# Shaping a minibinder against a DUF2924 protein

A tryptophan set in a helix, with its broad indole ring and hydrogen-bonding NH, is the most distinctive residue of this site on a DUF2924 domain-containing protein from Deinococcus. The site also takes in another helix, a short strand and several loops. The binder, 67 residues long, faces it with four strands and their loops.

Target sequence: MNIDIDFEVYKALTAELHDEHDTYNNVIRRLLGLHPSAQPAAAGPQASWFGYDVTLPVGTQLRTSYKKTERIGTVKADGLELDGEVYPSLSAAAISIVGQNTNGWTFWKYHDAATRSWKPMMALR

Starting binder: SPNLYIFIFEKDKKKPLLIPLPVPPNSPRPYLERILKRELKKRGIKKYRAKYYRDDDGFILIVVYVD

Predicted structure:
């Protein structure tokens, strides 16, 4: 969401920034008497628990289909969340579904925007 | 930090119980068997089958099927 402001307003808001970690949104919230926002940085947090130099944004959805049922895992900072449980690796999450040894890098798919298709996580290694 | 994960699959339950534990990375099977027996005894589980795995990421995974 964006709003247009003129230079005079922009300059006044800039003068109200407390430090390099403050944001215009927090300035506006202070002026309006609202609680400070824990607004994420523009780039957003990245998850690197995968290893193999693979990173994905926190909140990324990974998908699989097992016995005709689609399952969705959500990337968190410290693992893959599935049904309210955070698993430390792709394989651990896969085993929770399959009930036996399962390679999570081939089991879980990510959405590749360039091809508009779901690809195994292995493709990112 | 935990590097052993025990999955307990019980009949009639859709989701396994997950038990995270720290162990030495090169723990031998007899040591892991003692840990498993201890954890299952705490939970009243006496009859079970277990399979032991290591994943690509170096975690030790024990999959338990309760009878």

Every structure and outcome described here is computed, and none is measured. Each candidate carries mutations in the binder and is compared with the working design, the best one so far.

## The sheet and the loop between strands 3 and 4

We begin with F9N/F59I. The binder's Phe9, on strand 1, lies against the target's Ser96 and Gly99, while Phe59, on strand 4, covers the target's Pro88 and Ser89. The pair is predicted to be severely damaging. No reliable binding pose emerges. Removing two rings may strip away too much nonpolar surface, but their effects cannot be separated.

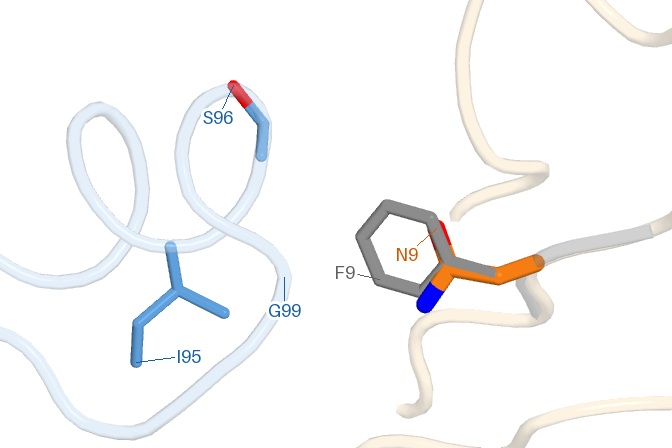
F9N, laid onto the earlier design's pose, with the old side chain in gray, the new one in orange and the target's Ile95, Ser96 and Gly99 in blue. Dashes in these pictures mark polar contacts in a single prediction; the text goes by what most predictions agree on, which may be fewer bonds.

D57E/F59P changes that same Phe59 along with Asp57, a loop residue resting against the target's Ser89. Predicted affinity is far lower, and again the binder cannot be placed with confidence. Proline lacks a backbone NH and generally disrupts strands, which makes it a plausible suspect, though the pair does not isolate it.

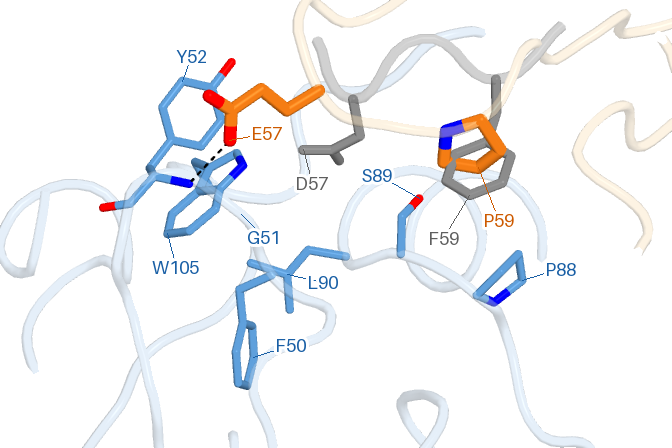
D57E/F59P near the target's Phe50, Tyr52, Pro88, Ser89, Leu90 and Trp105.

V63T adds a hydroxyl on strand 4, where valine only grazes the target's Ile95 and Gly99. It is predicted to be advantageous. Threonine lightly touches Ile95 and Asn101, and the binder's Tyr52 gains a backbone hydrogen bond to that asparagine. The binder's Tyr53 also reaches the target's Thr102, and Asp56 settles against the target's Tyr52. Threonine keeps valine's strand-friendly branching while probably suiting this partly polar spot better. V63T enters the working design.

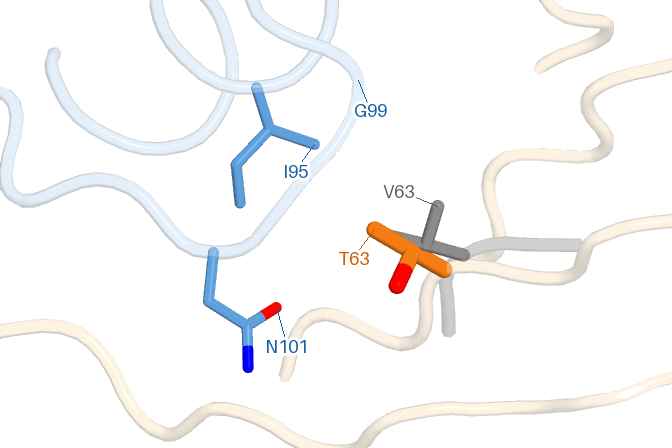
V63T beside the target's Ile95, Gly99 and Asn101.

Y53K replaces the strand 3 tyrosine that now contacts the target's Ile95, Asn101 and Thr102. Predicted affinity falls sharply. Lysine keeps only Asn101, and three hydrogen bonds disappear: from the binder's Tyr52 and Asp56 backbones to the target's Asn101 and Tyr52 respectively, and from Asp57 to the target's Trp105. A positive charge may be costly on this uncharged patch.

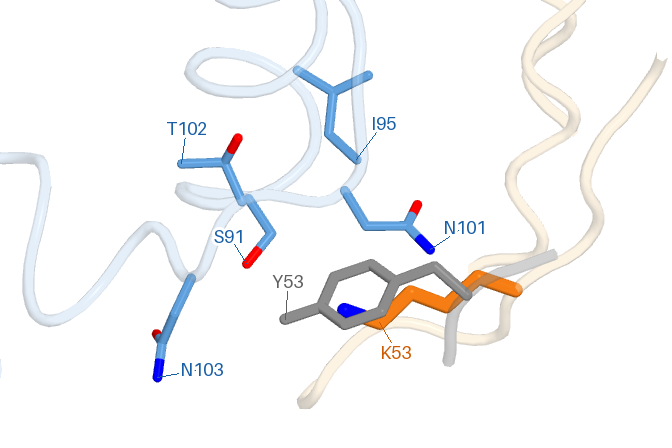
Y53K with the target's Ser91, Ile95, Asn101 and Thr102.

Next comes D57E alone. In the working design, the aspartate touches the target's Ser89 and Trp105 and hydrogen bonds to the latter. Predicted affinity is higher. Glutamate retains these interactions, adds contact with the target's Phe50 and hydrogen bonds to the backbone of Leu90. One extra methylene apparently lets the carboxylate reach a second partner. D57E is carried forward, and its result points to the proline as the likelier problem in D57E/F59P.

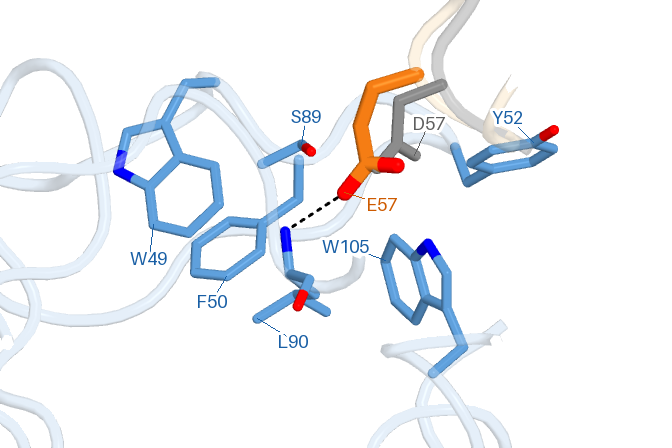
D57E among the target's Phe50, Ser89, Leu90 and Trp105.

## Across the Ile95 helix and the Asn101 loop

F7N/Y65M alters two aromatic residues. Phe7, on strand 1, spans the target's Tyr87, Ala92, Ile95 and Ser96, and Tyr65, on strand 4, rests on Gly99 and hydrogen bonds to its backbone. The combination is predicted to be damaging. Both replacements merely brush the target, and Glu57 loses contact with the target's Phe50 and Ser89. Either the lost nonpolar cover or the lost hydrogen bond could be responsible.

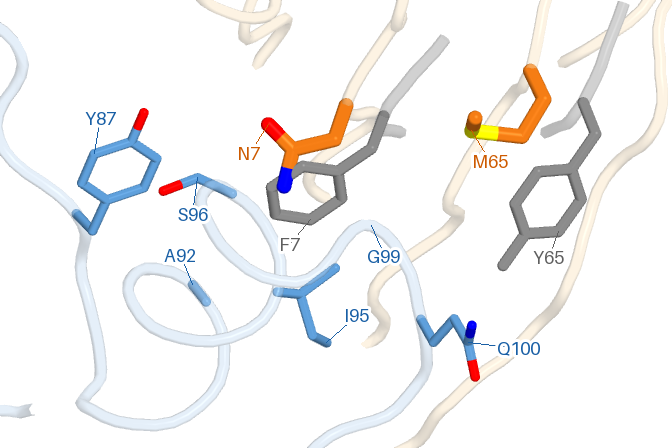
F7N/Y65M with the target's Tyr87, Ala92, Ile95, Ser96 and Gly99.

In Y53F/F59M, the tyrosine touching the target's Asn101 and Thr102 gives up its hydroxyl, and the ring over Pro88 and Ser89 becomes a flexible chain. This candidate has lower predicted affinity. Phe53 keeps only Asn101 and Met59 only Pro88. Coverage thins at both places, so neither mutation can be singled out.

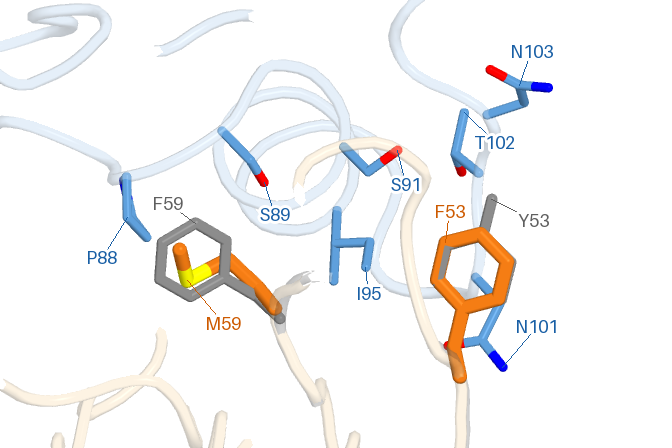
Y53F/F59M with the target's Pro88, Ser89, Asn101 and Thr102.

Y53K returns, now alongside Glu57, with the tyrosine still against the target's Asn101 and Thr102. It is again predicted to be very damaging. Lysine contacts Asn101 alone, but this time no losses appear elsewhere, which strengthens the inference that lysine itself is unwelcome here.

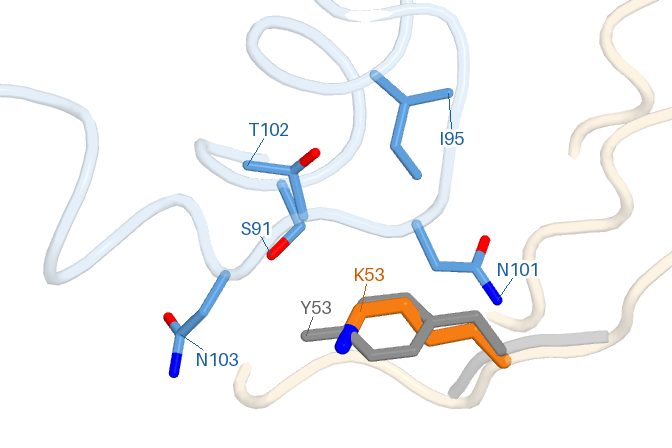
Y53K beside the target's Ile95, Asn101 and Thr102.

F7L puts a smaller hydrophobic side chain in place of the ring spanning the target's Tyr87, Ala92, Ile95 and Ser96. The mutation is predicted to be advantageous and joins the working design. Leucine keeps just Ile95, but its neighbors shift: Phe9 gains the target's Ser96, Leu18 gains Glu85 and Thr63 gains Ile95, while Tyr53 leaves Thr102 and Leu61 leaves Ile95. Less bulk may let the sheet sit more comfortably on the helix. A side chain that touches more residues does not necessarily fit better.

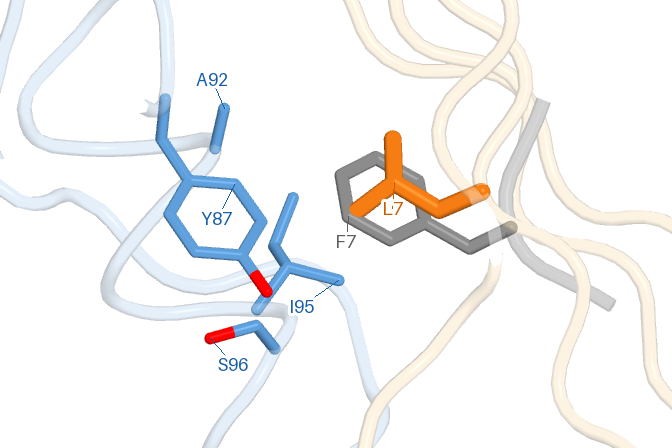
F7L against the target's Tyr87, Ala92, Ile95 and Ser96.

Y53M/Y65N replaces two tyrosines, one now touching the target's Ser91 and Asn101, the other lying on Gly99 and bonded to its backbone. Predicted affinity rises, and both mutations are kept. Met53 holds Asn101, and Asn65 preserves the hydrogen bond to Gly99. Thr63 now hydrogen bonds to the target's Asn101 and Leu7 reaches Ser96, though Asp55 loses Ser91. Neither mutation earns the credit alone. Since methionine, like lysine, contacts only Asn101, charge is a likelier explanation for Y53K than loss of the ring.

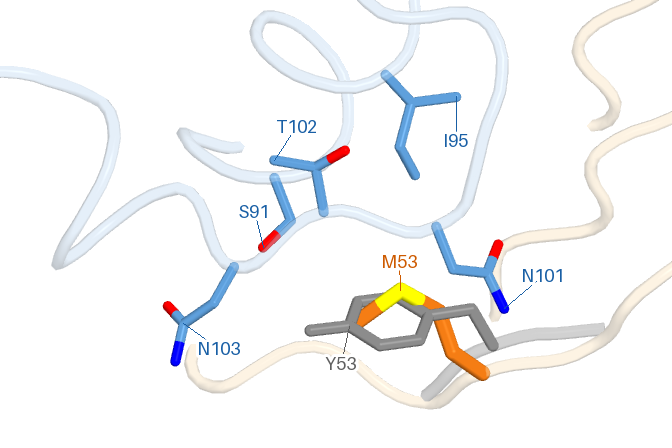
Y53M with the target's Ser91, Ile95, Asn101 and Thr102.

## From Pro88 and Trp105 to Gly99

K51S/F59Y changes a strand 3 lysine that scarcely meets the target's Asn101, together with the phenylalanine over Pro88 and Ser89. The pair is predicted to be tolerated, with no clear gain, so it is not adopted. Ser51 stays marginal and Tyr59 makes the same contacts as phenylalanine, suggesting that the ring is what matters there.

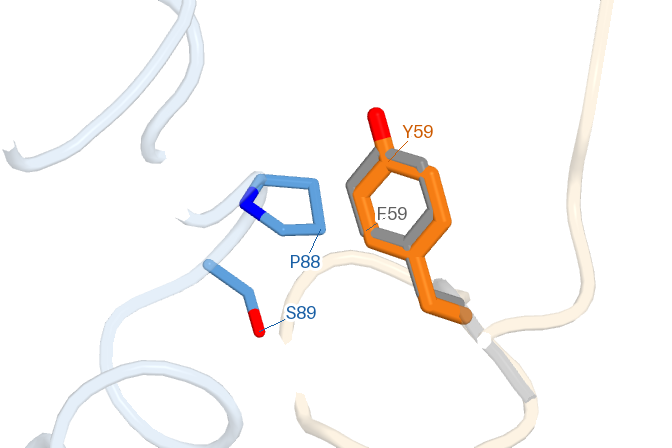
F59Y over the target's Pro88 and Ser89.

E57F exchanges a carboxylate for a ring. Glu57 contacts the target's Phe50, Ser89 and Trp105 and hydrogen bonds to Trp105 and the Leu90 backbone. Predicted affinity is much lower. Phenylalanine lies against the target's Phe50, Gly51 and Tyr52 instead, without either bond. Asp56 loses its backbone bond to the target's Tyr52 and its contact with Trp105, and Lys15 loses a salt bridge to the target's Glu85. Despite its aromatic surroundings, this position seems to need a hydrogen bond acceptor.

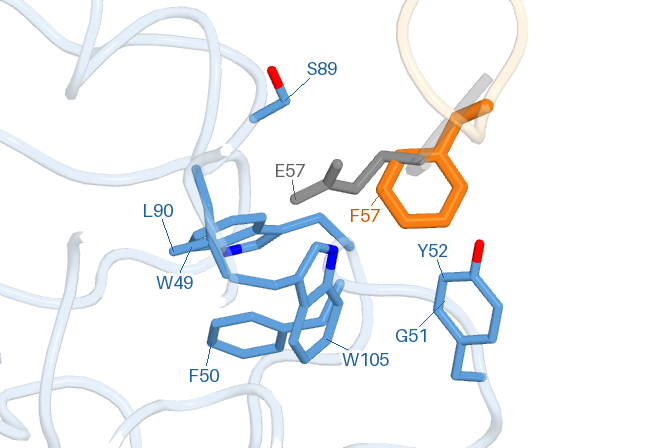
E57F among the target's Phe50, Gly51, Tyr52, Leu90 and Trp105.

With F9I, a branched side chain replaces the ring covering the target's Ile95, Ser96 and Gly99. It is predicted to be tolerated, and the working design stays as it is. Isoleucine touches only Gly99. Leu7 trades the target's Ser96 for Ala92, and Leu18 leaves Glu85. Nonpolar bulk appears sufficient here even without aromaticity.

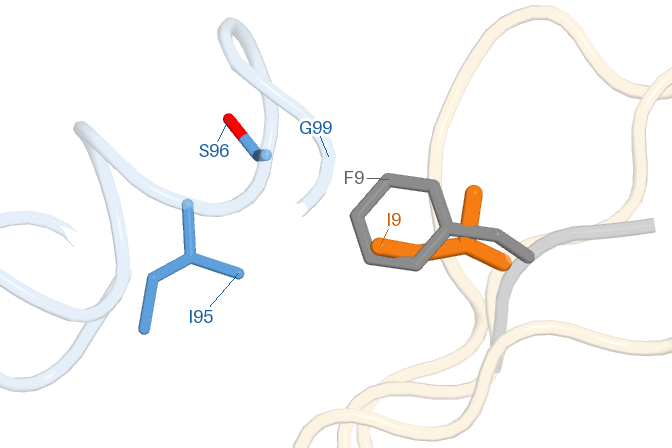
F9I beside the target's Ile95, Ser96 and Gly99.

F59W enlarges the ring that covers the target's Pro88 and Ser89. The change is predicted to be damaging. Tryptophan retains Pro88 but loses Ser89, although Asp55 regains the target's Ser91. A six-membered ring probably matches this surface better than the wider indole.

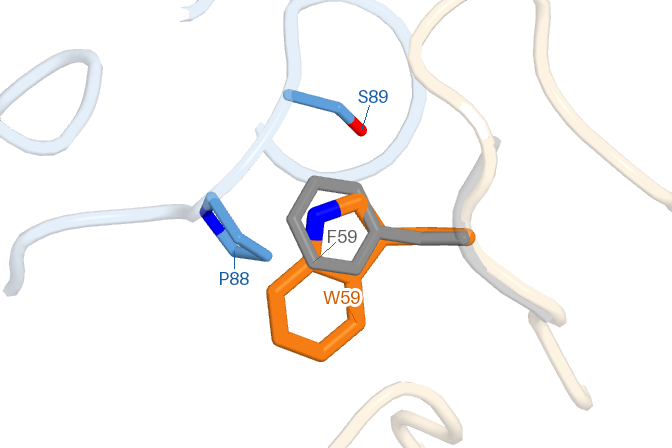
F59W over the target's Pro88 and Ser89.

## Along strands 1 and 4 and the adjoining loop

T63V restores the original valine where threonine now touches the target's Ile95 and hydrogen bonds to Asn101. Predicted affinity drops steeply. Valine only skims Ile95 and Gly99. The binder's Tyr52 loses its backbone bond to Asn101, and Glu57 loses the target's Phe50 and its bond to Leu90. As the two side chains are nearly the same shape, the hydroxyl seems to help position a large part of the interface.

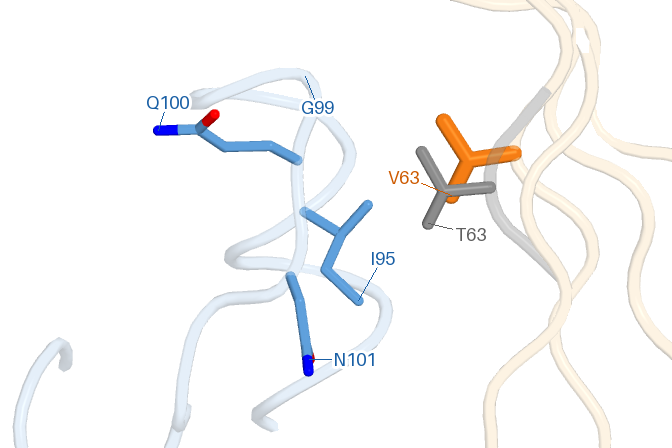
T63V with the target's Ile95, Gly99 and Asn101.

Y5F removes the hydroxyl from a strand 1 tyrosine resting on the target's Pro88. Predicted affinity is essentially unchanged, and the mutation is not retained. Phenylalanine makes the same contact, and Leu7 picks up the target's Tyr87. This hydroxyl appears dispensable.

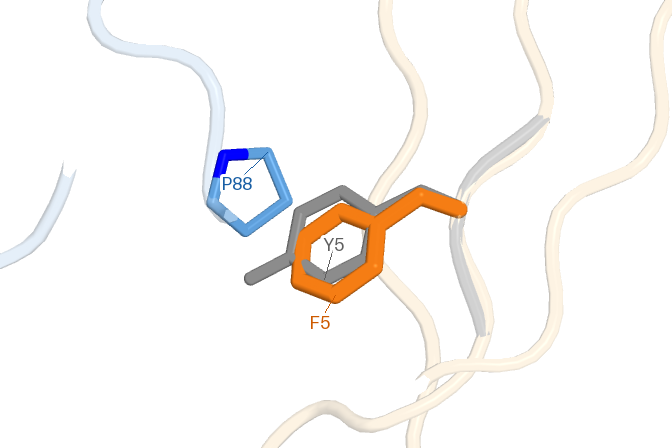
Y5F against the target's Pro88.

F9Y adds a hydroxyl to the ring lying across the target's Ile95, Ser96 and Gly99. It is predicted to be strongly damaging. Yet tyrosine keeps all three contacts and forms hydrogen bonds to the backbones of Ile95 and Ser96, so the contacts do not explain the result. Burying a hydroxyl may cost more than those bonds repay, which would fit the tolerance of isoleucine.

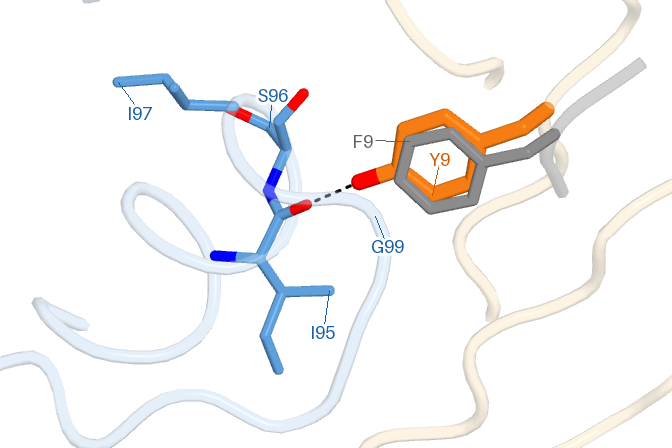
F9Y with the target's Ile95, Ser96, Ile97 and Gly99.

P16A replaces a loop proline that leans on the target's Ser96. Here predicted affinity is far lower. Alanine makes no lasting contact with the target. Proline may both supply that contact and stiffen the loop leading into strand 2.

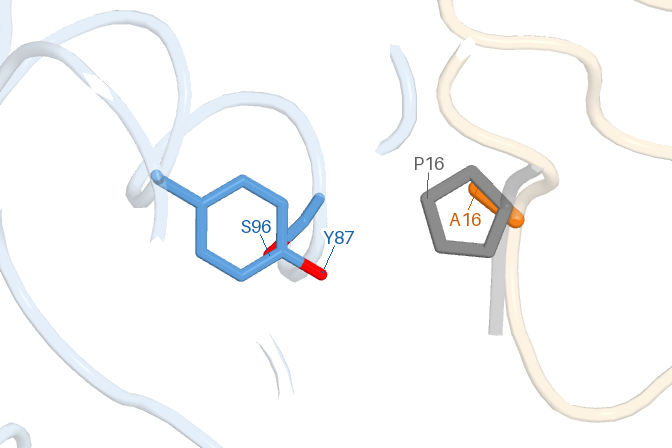
P16A near the target's Tyr87 and Ser96.

## The interface as a whole

The best design carries F7L/Y53M/D57E/V63T/Y65N. Its predicted affinity is far higher than that of the starting binder, and its interface is modelled with confidence.

Final binder: SPNLYILIFEKDKKKPLLIPLPVPPNSPRPYLERILKRELKKRGIKKYRAKYMRDDEGFILITVNVD

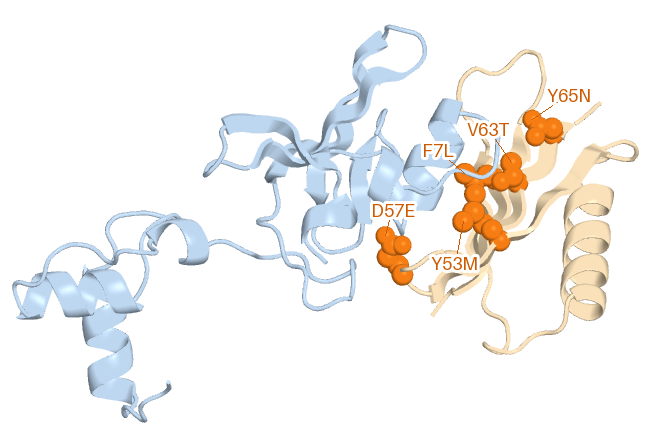
The final complex, with the target in pale blue, the binder in pale orange and the side chains that differ from the start as orange spheres.

The predictions favor moderate nonpolar bulk over the target's Ile95 and Ser96: leucine at binder position 7, phenylalanine or isoleucine at 9 and proline at 16. The target's Pro88 suits phenylalanine or tyrosine at binder positions 5 and 59, though tyrosine at 59 appears only in a double mutant.

They also favor precisely placed polar groups. Glutamate at 57 reaches the target's Trp105 and Leu90 backbone, and threonine at 63 meets Asn101. Methionine at 53 and asparagine at 65 are supported as a pair, contacting Asn101 and the Gly99 backbone respectively. The binder's Lys15, Asp55 and Asp56 engage the target's Glu85, Ser89 and Arg125, but their importance is untested.

The predictions argue against lysine at 53, tyrosine at 9, alanine at 16, phenylalanine at 57, valine at 63, and tryptophan or probably proline at 59. They point to a compact nonpolar surface over the helix, with hydrogen bonds directed toward Trp105 and Asn101.